# Editing an antibody against ribosomal protein bS16

The target is small ribosomal subunit protein bS16: MLKIRLARHGRKGRPFYRVVVQDSRNARDGRFVERVGHYDPLTDPATFEVDAERIKHWLSHGAQPTETVHRFLAKEGLIEPFQPKPRSKRAEAKKAAAAAAAAAASDE

The starting antibody Fv, numbered sequentially along each chain, is: VH: EVQLVQSGAEVKKPGASVKVSCKASGYTFTSSAMHWVRQAPGQGLEWIGYIQPRYNKATYARKFQGRVTMTADTSTSTVYMELSSLRSEDTAVYYCARGSPLSIGSFGYWGQGTLVTVSS VL: DVQVTQSPSSLSASVGDRVTITCRSSQSFYASNGEYLFSWYLHKPGKAPQLLIYEASSRASGVPDRFSGSGSGTDFTLTISSLQPEDFATYYCQQTDRGISTFGQGTKVEIK

Folding the sequences together gives this model.
């Protein structure tokens, strides 16, 4: 299974990361298929830069981003954002009841 | 292919301002920072700052803080650098430069340069 | 602010010569995996700078293998193993830290 993940580089207190495509079957030996970008958390704001064409290629071949990479790629418009988990019926009922109560109060 | 096309040469008097544009194409404009670097006659390269177009947020070298403003227009894929209170020492070729997705902090793509001349 | 000192400021050489240019940073930067955010550029009058080396030792796309970079800590070196006619230019090193870039003052390589 191909993953798109952050690989840590830099030193303690000055990290930077590479965005890599890696076969999860070989993850323990540190091998990767292709380097496709980088993430620098120490700029303001933090920078995330990827080769969009290579990202699209690997996504179309079934590569799966880690949760962190997924969020960054969604900000880039390269993948759909995570769908919110459906709220429980009880939580939705509480929210609806609170909204109704607020509306009734304002009609007074 | 990545291209960075800058506005034309400018002649300004001391105390004026100049605004240089850099139009990007061939990549997702908001995915990379844009840097500005200048070279005065007989001098080396000097980094001015960068802008992250996604956030329209810039960081400037200390020497230029207070005199430079960088902005980005995502609708035209264009970055602007405005330098105010011009002095003769600001005469230089100004370059925009794009970072690379494959390396941090290196500039693989450069504009053609814009000569700004500040003279009395 | 980081200062980067490049030496020599100029040198004269002939086609075929081995050329070595050094840069020293005023601050030591360590990567736990030995990687440094340090680059080298070639610049000719009337043209935009050209990236030669990134991450201290990696050649940029299309750059001939006669160009090599090395170094660690505060000291970095660009070597041209056999100088060609097109290599007469000014060379700049560059360090990046947290998005902030610093260039060396340049080394002009002139024909002898």
């Amino acid at each position: 299974m191909l993953k798109i993940r952050l690989a840590r580089h830099g030193r303690k207190g000055r990290p930077f990361y590479r965005v890599v495509v890696q076969d999860s079957r070989n993850a323990r030996d540190g091998r990767f298929v292709e380097r496709v970008g980088h993430y620098d958390p120490l700029t303001d704001p933090a920078t995330f830069e990827v080769d969009a064409e290579r990202i699209k290629h690997w996504l179309s071949h079934g590569a799966q981003p880690t949760e962190t990479v997924h969020r960054f790629l969604a900000k880039e418009g390269l993948i759909e954002p995570f769908q919110p988990k459906p709220r429980s019926k009880r939580a939705e009922a509480k929210k609806a009841a609170a909204a109704a109560a607020a509306a009734a109060a304002s009609d007074e | 292919e990545v291209q960075l096309v800058q506005s034309g040469a400018e002649v300004k008097k001391p105390g004026a301002s100049v605004k240089v544009s850099c139009k990007a194409s061939g990549y997702t404009f908001t995915s990379s920072a844009m840097h500005w670097v200048r070279q005065a006659p007989g001098q080396g390269l000097e980094w001015i700052g960068y802008i992250q177009p996604r956030y329209n947020k810039a960081t400037y070298a200390r020497k230029f803080q207070g005199r430079v403003t960088m902005t980005a227009d995502t609708s035209t894929s264009t970055v602007y650098m405005e330098l105010s209170s011009l002095r003769s020492e600001d005469t230089a070729v100004y370059y925009c430069a794009r970072g690379s997705p494959l390396s941090i902090g290196s500039f693989g793509y450069w504009g053609q340069g814009t000569l700004v001349t500040v003279s009395s | 602010d980081v200062q980067v000192t490049q030496s020599p400021s100029s040198l004269s050489a002939s086609v075929g010569d081995r050329v070595t240019i050094t840069c020293r940073s005023s601050q030591s930067f360590y990567a736990s995996n030995g990687e440094y955010l340090f680059s080298w550029y070639l610049h000719k009058p009337g043209k935009a700078p050209q990236l030669l080396i990134y991450e201290a030792s990696s050649r940029a796309s299309g750059v001939p293998d006669r160009f090599s970079g090395s170094g660690s800590g505060t000291d970095f070196t660009l070597t041209i193993s056999s100088l060609q006619p097109e290599d007469f230019a000014t060379y700049y090193c560059q360090q990046t830290d947290r998005g902030i870039s610093t260039f060396g003052q340049g080394t002009k390589v002139e024909i002898k």

All structures and binding changes here come from a model's predictions, not from measurements.

## 1. Heavy-chain Arg54Glu

Suppose heavy-chain Arg54Glu were present. Would the antibody become a poorer binder?

Result: Yes, it is predicted to be poorer. This CDR-H2 residue trades a salt bridge with target Glu76 for one with target Lys75, which also gains a hydrogen bond from heavy-chain Tyr55. Placing a negative charge near Glu76 may cost more than those contacts return. Arg54 stays.

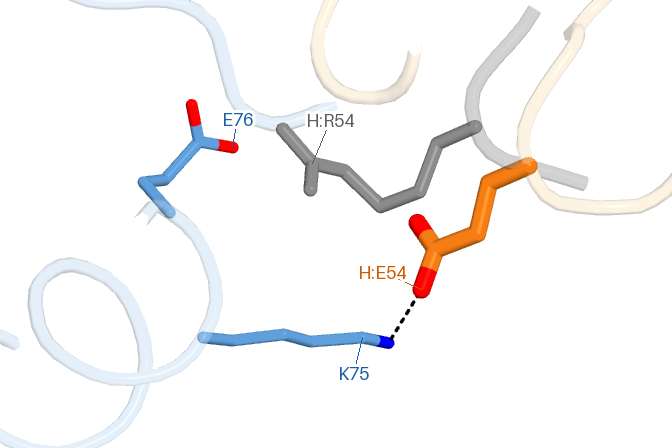
Heavy-chain Arg54Glu, with the old side chain in gray, the new one in orange, and target Lys75 and Glu76 in blue. In every panel, a dashed line is a polar contact in that particular model; some don't hold up in repeat predictions, and the text doesn't count them.

## 2. Heavy-chain Ser32Leu

How does heavy-chain Ser32Leu change affinity for the target?

Result: It raises predicted affinity. In CDR-H1, serine only grazes target Glu49, whereas leucine packs against it, plausibly covering the nonpolar part of that side chain. Nearby, heavy-chain Ser31 gains a hydrogen bond to target Glu76, though heavy-chain Pro101 loses one to target His38. This mutant becomes the best design so far.

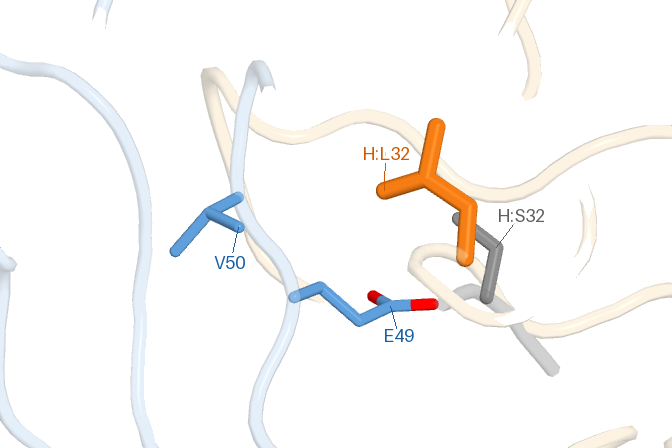
Heavy-chain Ser32Leu beside target Glu49 and Val50.

## 3. Heavy-chain Ile104Phe and light-chain Ala31Asp

What do heavy-chain Ile104Phe and light-chain Ala31Asp together do to affinity?

Result: They leave predicted affinity about unchanged. Phenylalanine keeps isoleucine's contacts with target Phe16 and His38 and also reaches Asp40, Thr43 and Thr47. Aspartate gives up alanine's packing against target Gly10, and light-chain Glu35 loses its hydrogen bond to target His9. The edits may cancel out or may both be neutral. Neither is kept.

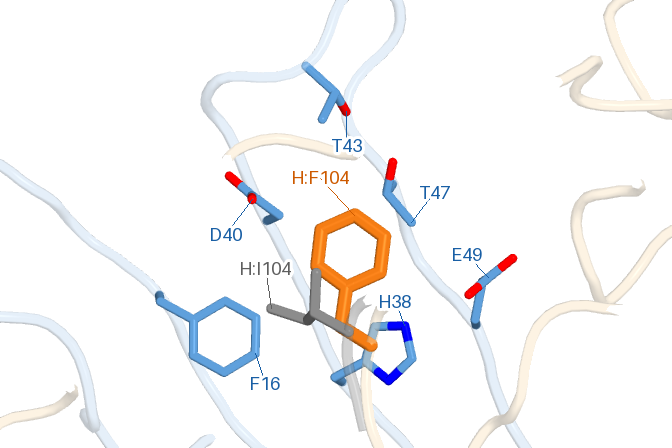
Heavy-chain Ile104Phe among target Phe16, His38, Asp40, Thr43, Thr47 and Glu49.

## 4. Heavy-chain Leu32Phe

So if we introduce heavy-chain Leu32Phe, does binding go down?

Result: No, predicted binding goes up. Both side chains rest against target Glu49, and no other contact changes. The broad aromatic ring may cover that surface more fully or support its own loop better, though the contacts alone don't settle it. Phe32 is carried forward.

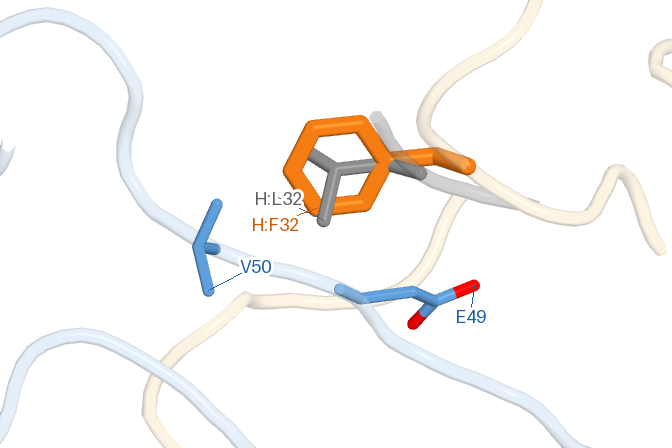
Heavy-chain Leu32Phe beside target Glu49 and Val50.

## 5. Light-chain Phe29Gly

Hypothetically, would light-chain Phe29Gly make binding worse or better?

Result: Neither, according to the prediction. Removing the ring ends this CDR-L1 residue's packing against target Arg14, while light-chain Glu35 gains packing against target Arg18. The ring's contact appears dispensable, but with no improvement, Phe29 stays.

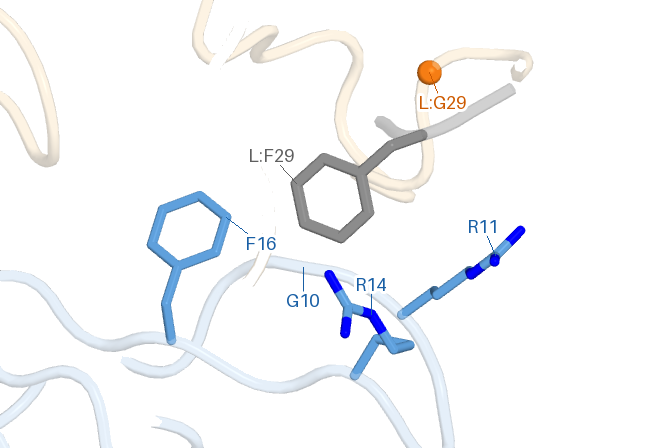
Light-chain Phe29Gly near target Gly10, Arg11, Arg14 and Phe16.

## 6. Heavy-chain Leu102Ile

Suppose the antibody carried heavy-chain Leu102Ile. Would it bind less well?

Result: No, it is expected to bind about as well as before. Either isomer lies against target Arg35 and hydrogen-bonds to it through the CDR-H3 backbone, so where the side chain branches seems to matter little. Leu102 is retained.

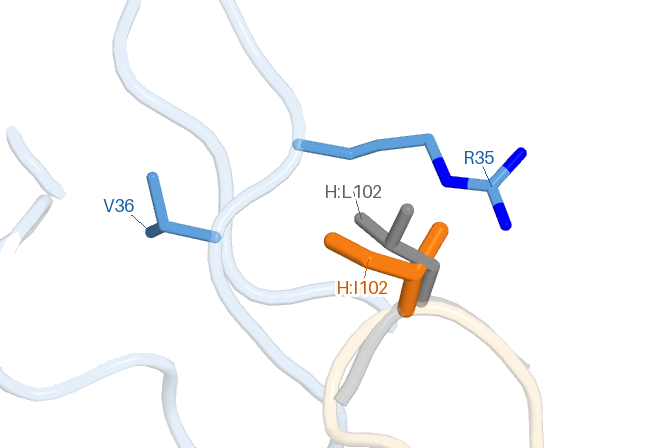
Heavy-chain Leu102Ile beside target Arg35 and Val36.

## 7. Light-chain Ser28Tyr

How does light-chain Ser28Tyr change affinity?

Result: Computed affinity stays about the same. Serine's backbone hydrogen-bonds to target Arg11, while tyrosine only brushes that residue, so the large ring finds little to cover. Light-chain Glu35 picks up packing against target His9. The edit is not kept.

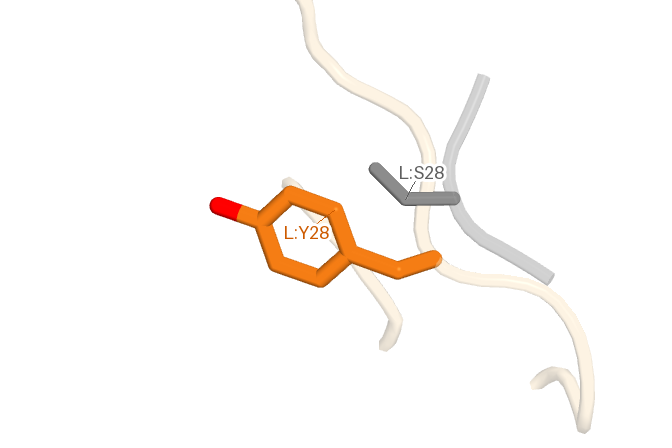
Light-chain Ser28Tyr, with no target residue close enough to draw.

## 8. Heavy-chain Ser100His

What does heavy-chain Ser100His do to affinity?

Result: It leaves modelled affinity essentially unchanged. The backbone hydrogen bond from this position to target His38 is lost, but neighboring heavy-chain Pro101 gains one, and heavy-chain Leu102 settles against target Val36. CDR-H3 seems to redistribute its contacts with no net benefit. Ser100 stays.

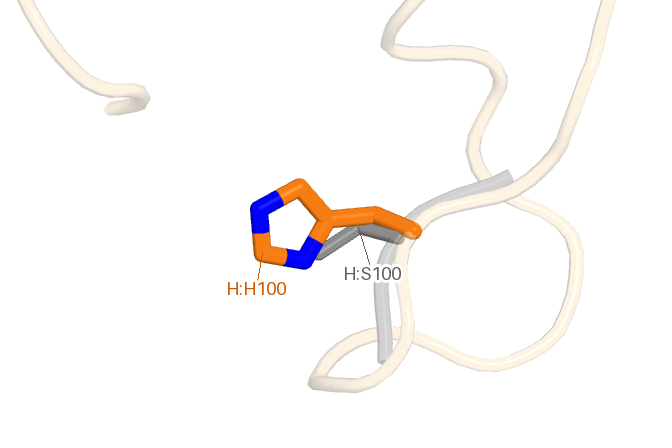
Heavy-chain Ser100His, with no target residue near enough to show.

## 9. Light-chain Ser28Glu

If we introduce light-chain Ser28Glu, does binding drop?

Result: No, it holds steady in the prediction. Glutamate could in principle pair with target Arg11, but it makes only glancing contact, and serine's backbone hydrogen bond disappears. As with tyrosine, losing that bond seems to cost little. Ser28 remains.

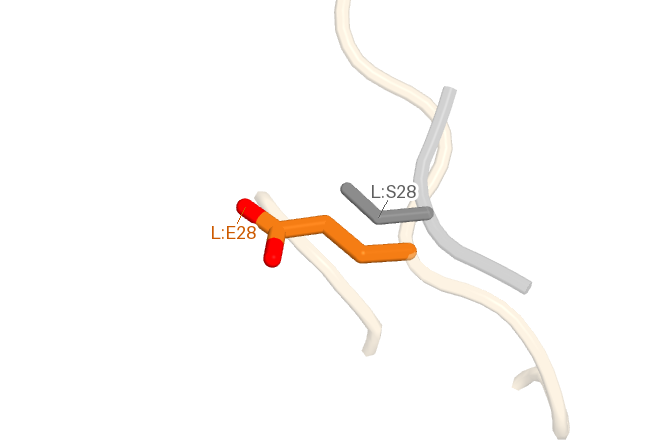
Light-chain Ser28Glu, with no target residue within drawing range.

## 10. Heavy-chain Phe32Asn

Would heavy-chain Phe32Asn make this antibody worse at binding or better?

Result: Worse, the model predicts. Asparagine still packs against target Glu49, so merely reaching that residue is not enough. A small polar amide probably buries less nonpolar surface than the ring and is costlier to take out of water. The backbone hydrogen bond to target His38 also shifts from heavy-chain Ser100 to Pro101. Phe32 stays.

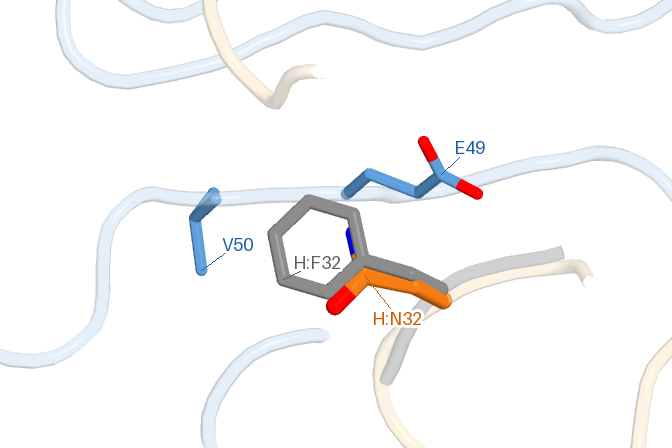
Heavy-chain Phe32Asn beside target Glu49 and Val50.

## 11. Light-chain Glu35Asp

Suppose light-chain Glu35Asp were present. Would this be a poorer binder?

Result: No, it is predicted to be about as good. The shorter acid keeps the salt bridge with target Arg18, adds a hydrogen bond to target His9, and packs against target His9 and Phe16. The extra contacts bring no clear gain, suggesting that the shared charge matters more than length. Glu35 is retained.

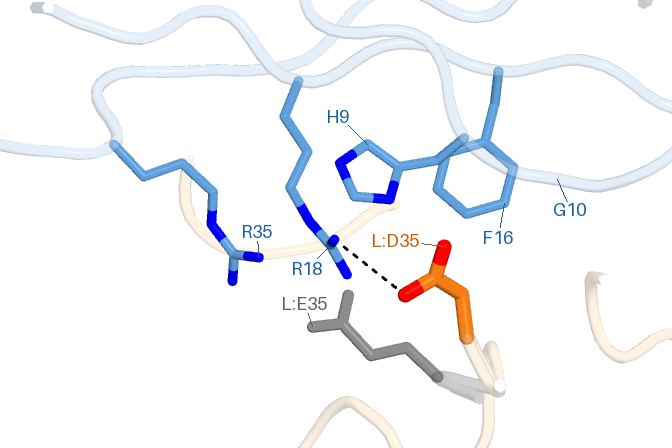
Light-chain Glu35Asp among target His9, Gly10, Phe16, Arg18 and Arg35.

## 12. Heavy-chain Ser31Ile and light-chain Ala31Leu

How do heavy-chain Ser31Ile and light-chain Ala31Leu together change affinity?

Result: They raise predicted affinity. On the heavy chain, isoleucine replaces serine's hydrogen bond to target Glu76 with packing against target Glu49, Val50 and Glu76, while heavy-chain Thr30 takes over the hydrogen bonding. On the light chain, alanine sits against target Gly10 and Phe16, whereas leucine contacts Arg14 and Phe16.

Light-chain Tyr30 gains a backbone hydrogen bond to target Arg11, while light-chain Ser32 and Asn33 lose hydrogen bonds to target Gly10 and His9, respectively. Added nonpolar burial may outweigh those losses, but neither edit can be credited alone. Both join the best design so far.

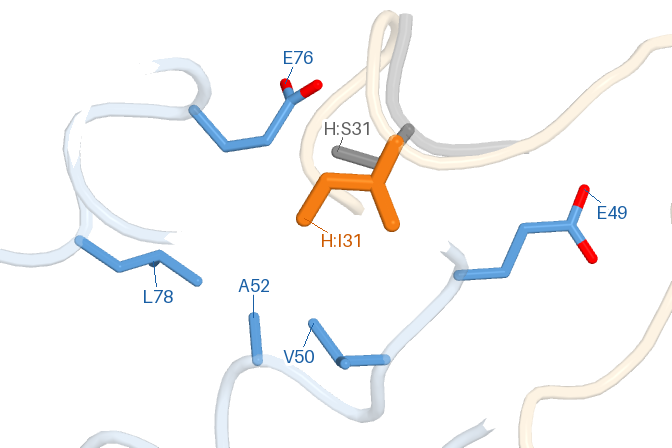
Heavy-chain Ser31Ile among target Glu49, Val50, Ala52, Glu76 and Leu78.

## 13. Heavy-chain Phe32Lys and light-chain Tyr30Glu

What do heavy-chain Phe32Lys and light-chain Tyr30Glu do to affinity?

Result: They lower predicted affinity sharply. Lysine lies against target Glu49 as the ring does, but forms no salt bridge, and heavy-chain Ile31 loses its packing there. Glutamate likewise stays against target Arg11 without pairing charges, and tyrosine's backbone hydrogen bond is lost. Trading aromatic rings for unpaired charges is a plausible cause, though this mutant cannot separate the two edits. Both are dropped.

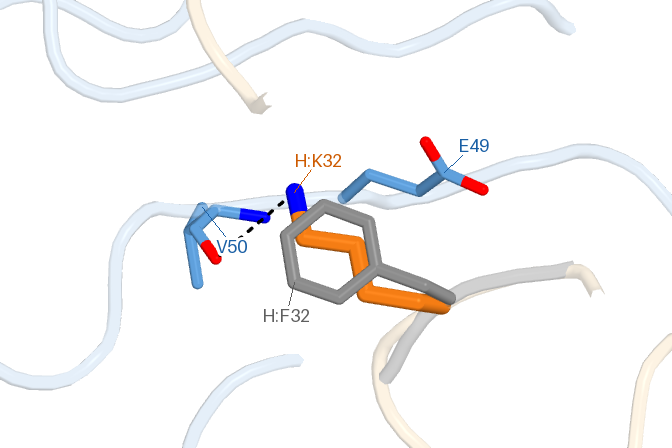
Heavy-chain Phe32Lys beside target Glu49 and Val50.

## 14. Light-chain Tyr54Phe

So if we introduce light-chain Tyr54Phe, does binding go down?

Result: No, computed binding holds steady. Neither ring at this framework position makes a consistent contact with the target, which probably explains why removing the hydroxyl has little effect. Tyr54 stays.

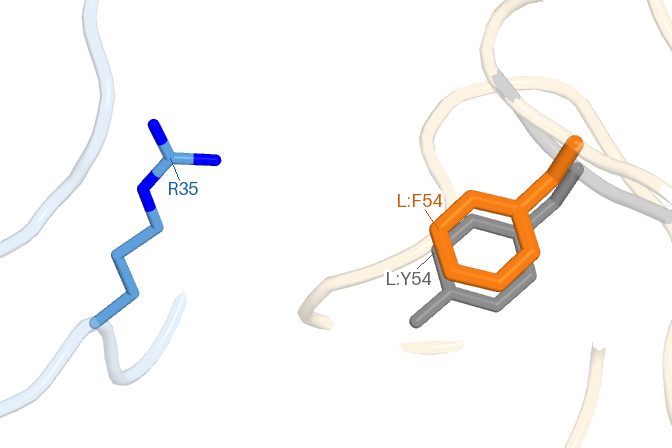
Light-chain Tyr54Phe near target Arg35.

## 15. Light-chain Gly99Gln

Hypothetically, would light-chain Gly99Gln weaken binding or strengthen it?

Result: Neither, in the prediction. Glycine in CDR-L3 skims target Thr43, and glutamine only skims Leu42 as well. Surrounding contacts reshuffle: among other changes, light-chain Arg98 gains contacts with target Pro15 and Phe16, while light-chain Asp97 loses its salt bridge with target Arg14. Gains and losses may balance, and Gly99 remains.

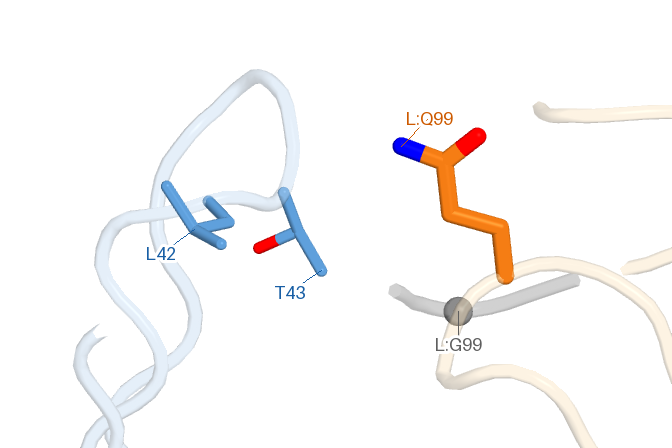
Light-chain Gly99Gln near target Leu42 and Thr43.

## 16. Heavy-chain Arg54Met

Suppose the antibody carried heavy-chain Arg54Met. Would it become a poorer binder?

Result: No, it is expected to be about as good. Methionine keeps the packing against target Lys75 and Glu76 but loses the salt bridge to Glu76 and the hydrogen bond to the Lys75 backbone. Heavy-chain Tyr55 also loses its hydrogen bond to Lys75. Since a neutral side chain is tolerated, the earlier Arg54Glu penalty more likely comes from adding an acid than from losing the original salt bridge. Arg54 stays.

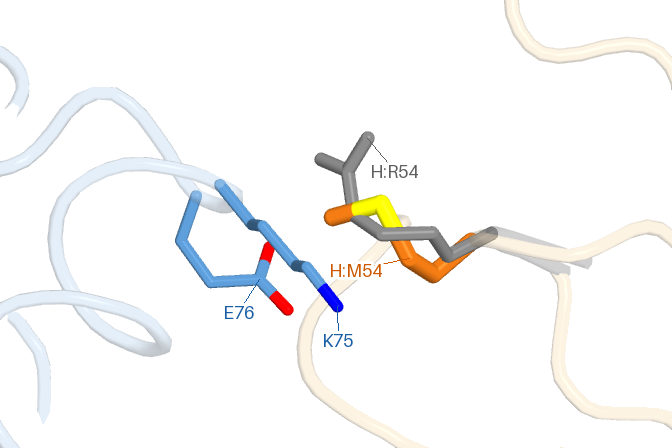
Heavy-chain Arg54Met beside target Lys75 and Glu76.

## 17. Heavy-chain Ser100Gly

How does heavy-chain Ser100Gly change affinity?

Result: Predicted affinity is about unchanged. In the best design so far, Ser100 makes only faint contact with target His38, and glycine is similarly peripheral to target His38 and Glu49. Together with the histidine mutant, this suggests the side chain contributes little. The edit is not kept.

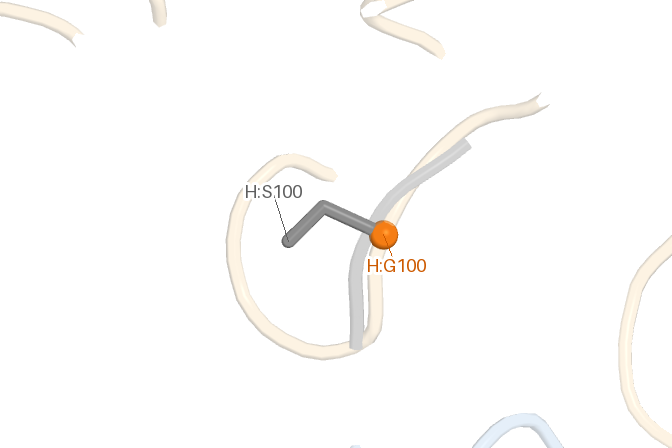
Heavy-chain Ser100Gly, with no target residue close enough to draw.

## 18. Heavy-chain Phe32Arg

What does heavy-chain Phe32Arg do to affinity?

Result: It lowers predicted affinity by a large margin. Arginine hydrogen-bonds to the backbone of target Val50 but gives up packing against target Glu49 and forms no salt bridge with it. Heavy-chain Ile31 loses its packing against both residues, and heavy-chain Thr30 loses its hydrogen bond to target Glu76. The long, charged side chain appears to unsettle this stretch of CDR-H1. Phe32 stays.

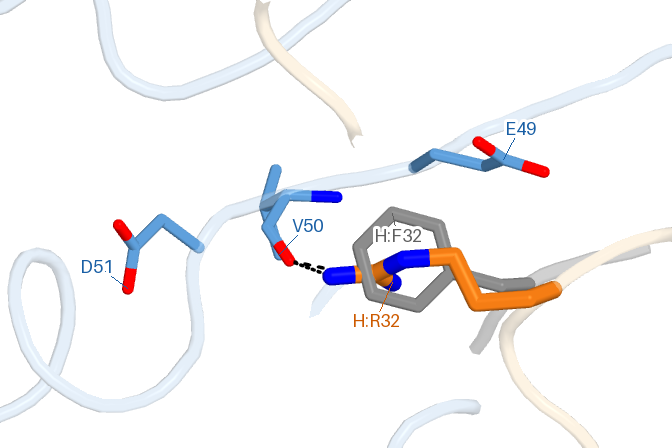
Heavy-chain Phe32Arg beside target Glu49, Val50 and Asp51.

## The best design and what bS16 wants

The best design overall is mutant 12, which carries heavy-chain Ser31Ile and Ser32Phe plus light-chain Ala31Leu. It is predicted to bind far better than the start, and its interface is modelled with confidence.

Its sequence is: VH: EVQLVQSGAEVKKPGASVKVSCKASGYTFTIFAMHWVRQAPGQGLEWIGYIQPRYNKATYARKFQGRVTMTADTSTSTVYMELSSLRSEDTAVYYCARGSPLSIGSFGYWGQGTLVTVSS VL: DVQVTQSPSSLSASVGDRVTITCRSSQSFYLSNGEYLFSWYLHKPGKAPQLLIYEASSRASGVPDRFSGSGSGTDFTLTISSLQPEDFATYYCQQTDRGISTFGQGTKVEIK

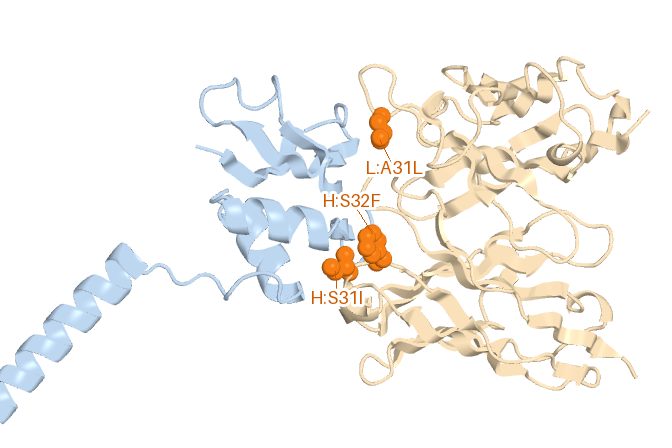
The final complex, with the target in pale blue, the antibody in pale orange and the side chains that differ from the start as orange spheres.

The predictions most clearly favor a large nonpolar side chain at heavy-chain position 32, against target Glu49. Phenylalanine beats leucine, which beats serine. They also favor heavy-chain Ile31 and light-chain Leu31 as a pair, the first against target Glu49, Val50 and Glu76, the second against target Arg14 and Phe16.

Around these positions, the modelled interface pairs light-chain acids Glu35, Glu55 and Asp97 with a basic patch formed by target Arg14, Arg18 and Arg35. CDR-H3 supplies backbone hydrogen bonds to target Arg35 and His38 and nonpolar packing against Phe16, while CDR-H2 covers target Pro45 and reaches Asp44, Lys75 and Glu76. Many of these contacts are never tested individually. Either acid serves at light-chain 35, leucine or isoleucine at heavy-chain 102, and arginine or methionine at heavy-chain 54. The edits tried at light-chain 28, 29, 54 and 99 and heavy-chain 100 make little predicted difference.

The predictions disfavor glutamate at heavy-chain 54, and asparagine or especially arginine at heavy-chain 32. Lysine there is suspect too, though it is only tried alongside another edit. Despite its negative charge, target Glu49 appears better served by nonpolar packing from this position than by an opposite charge.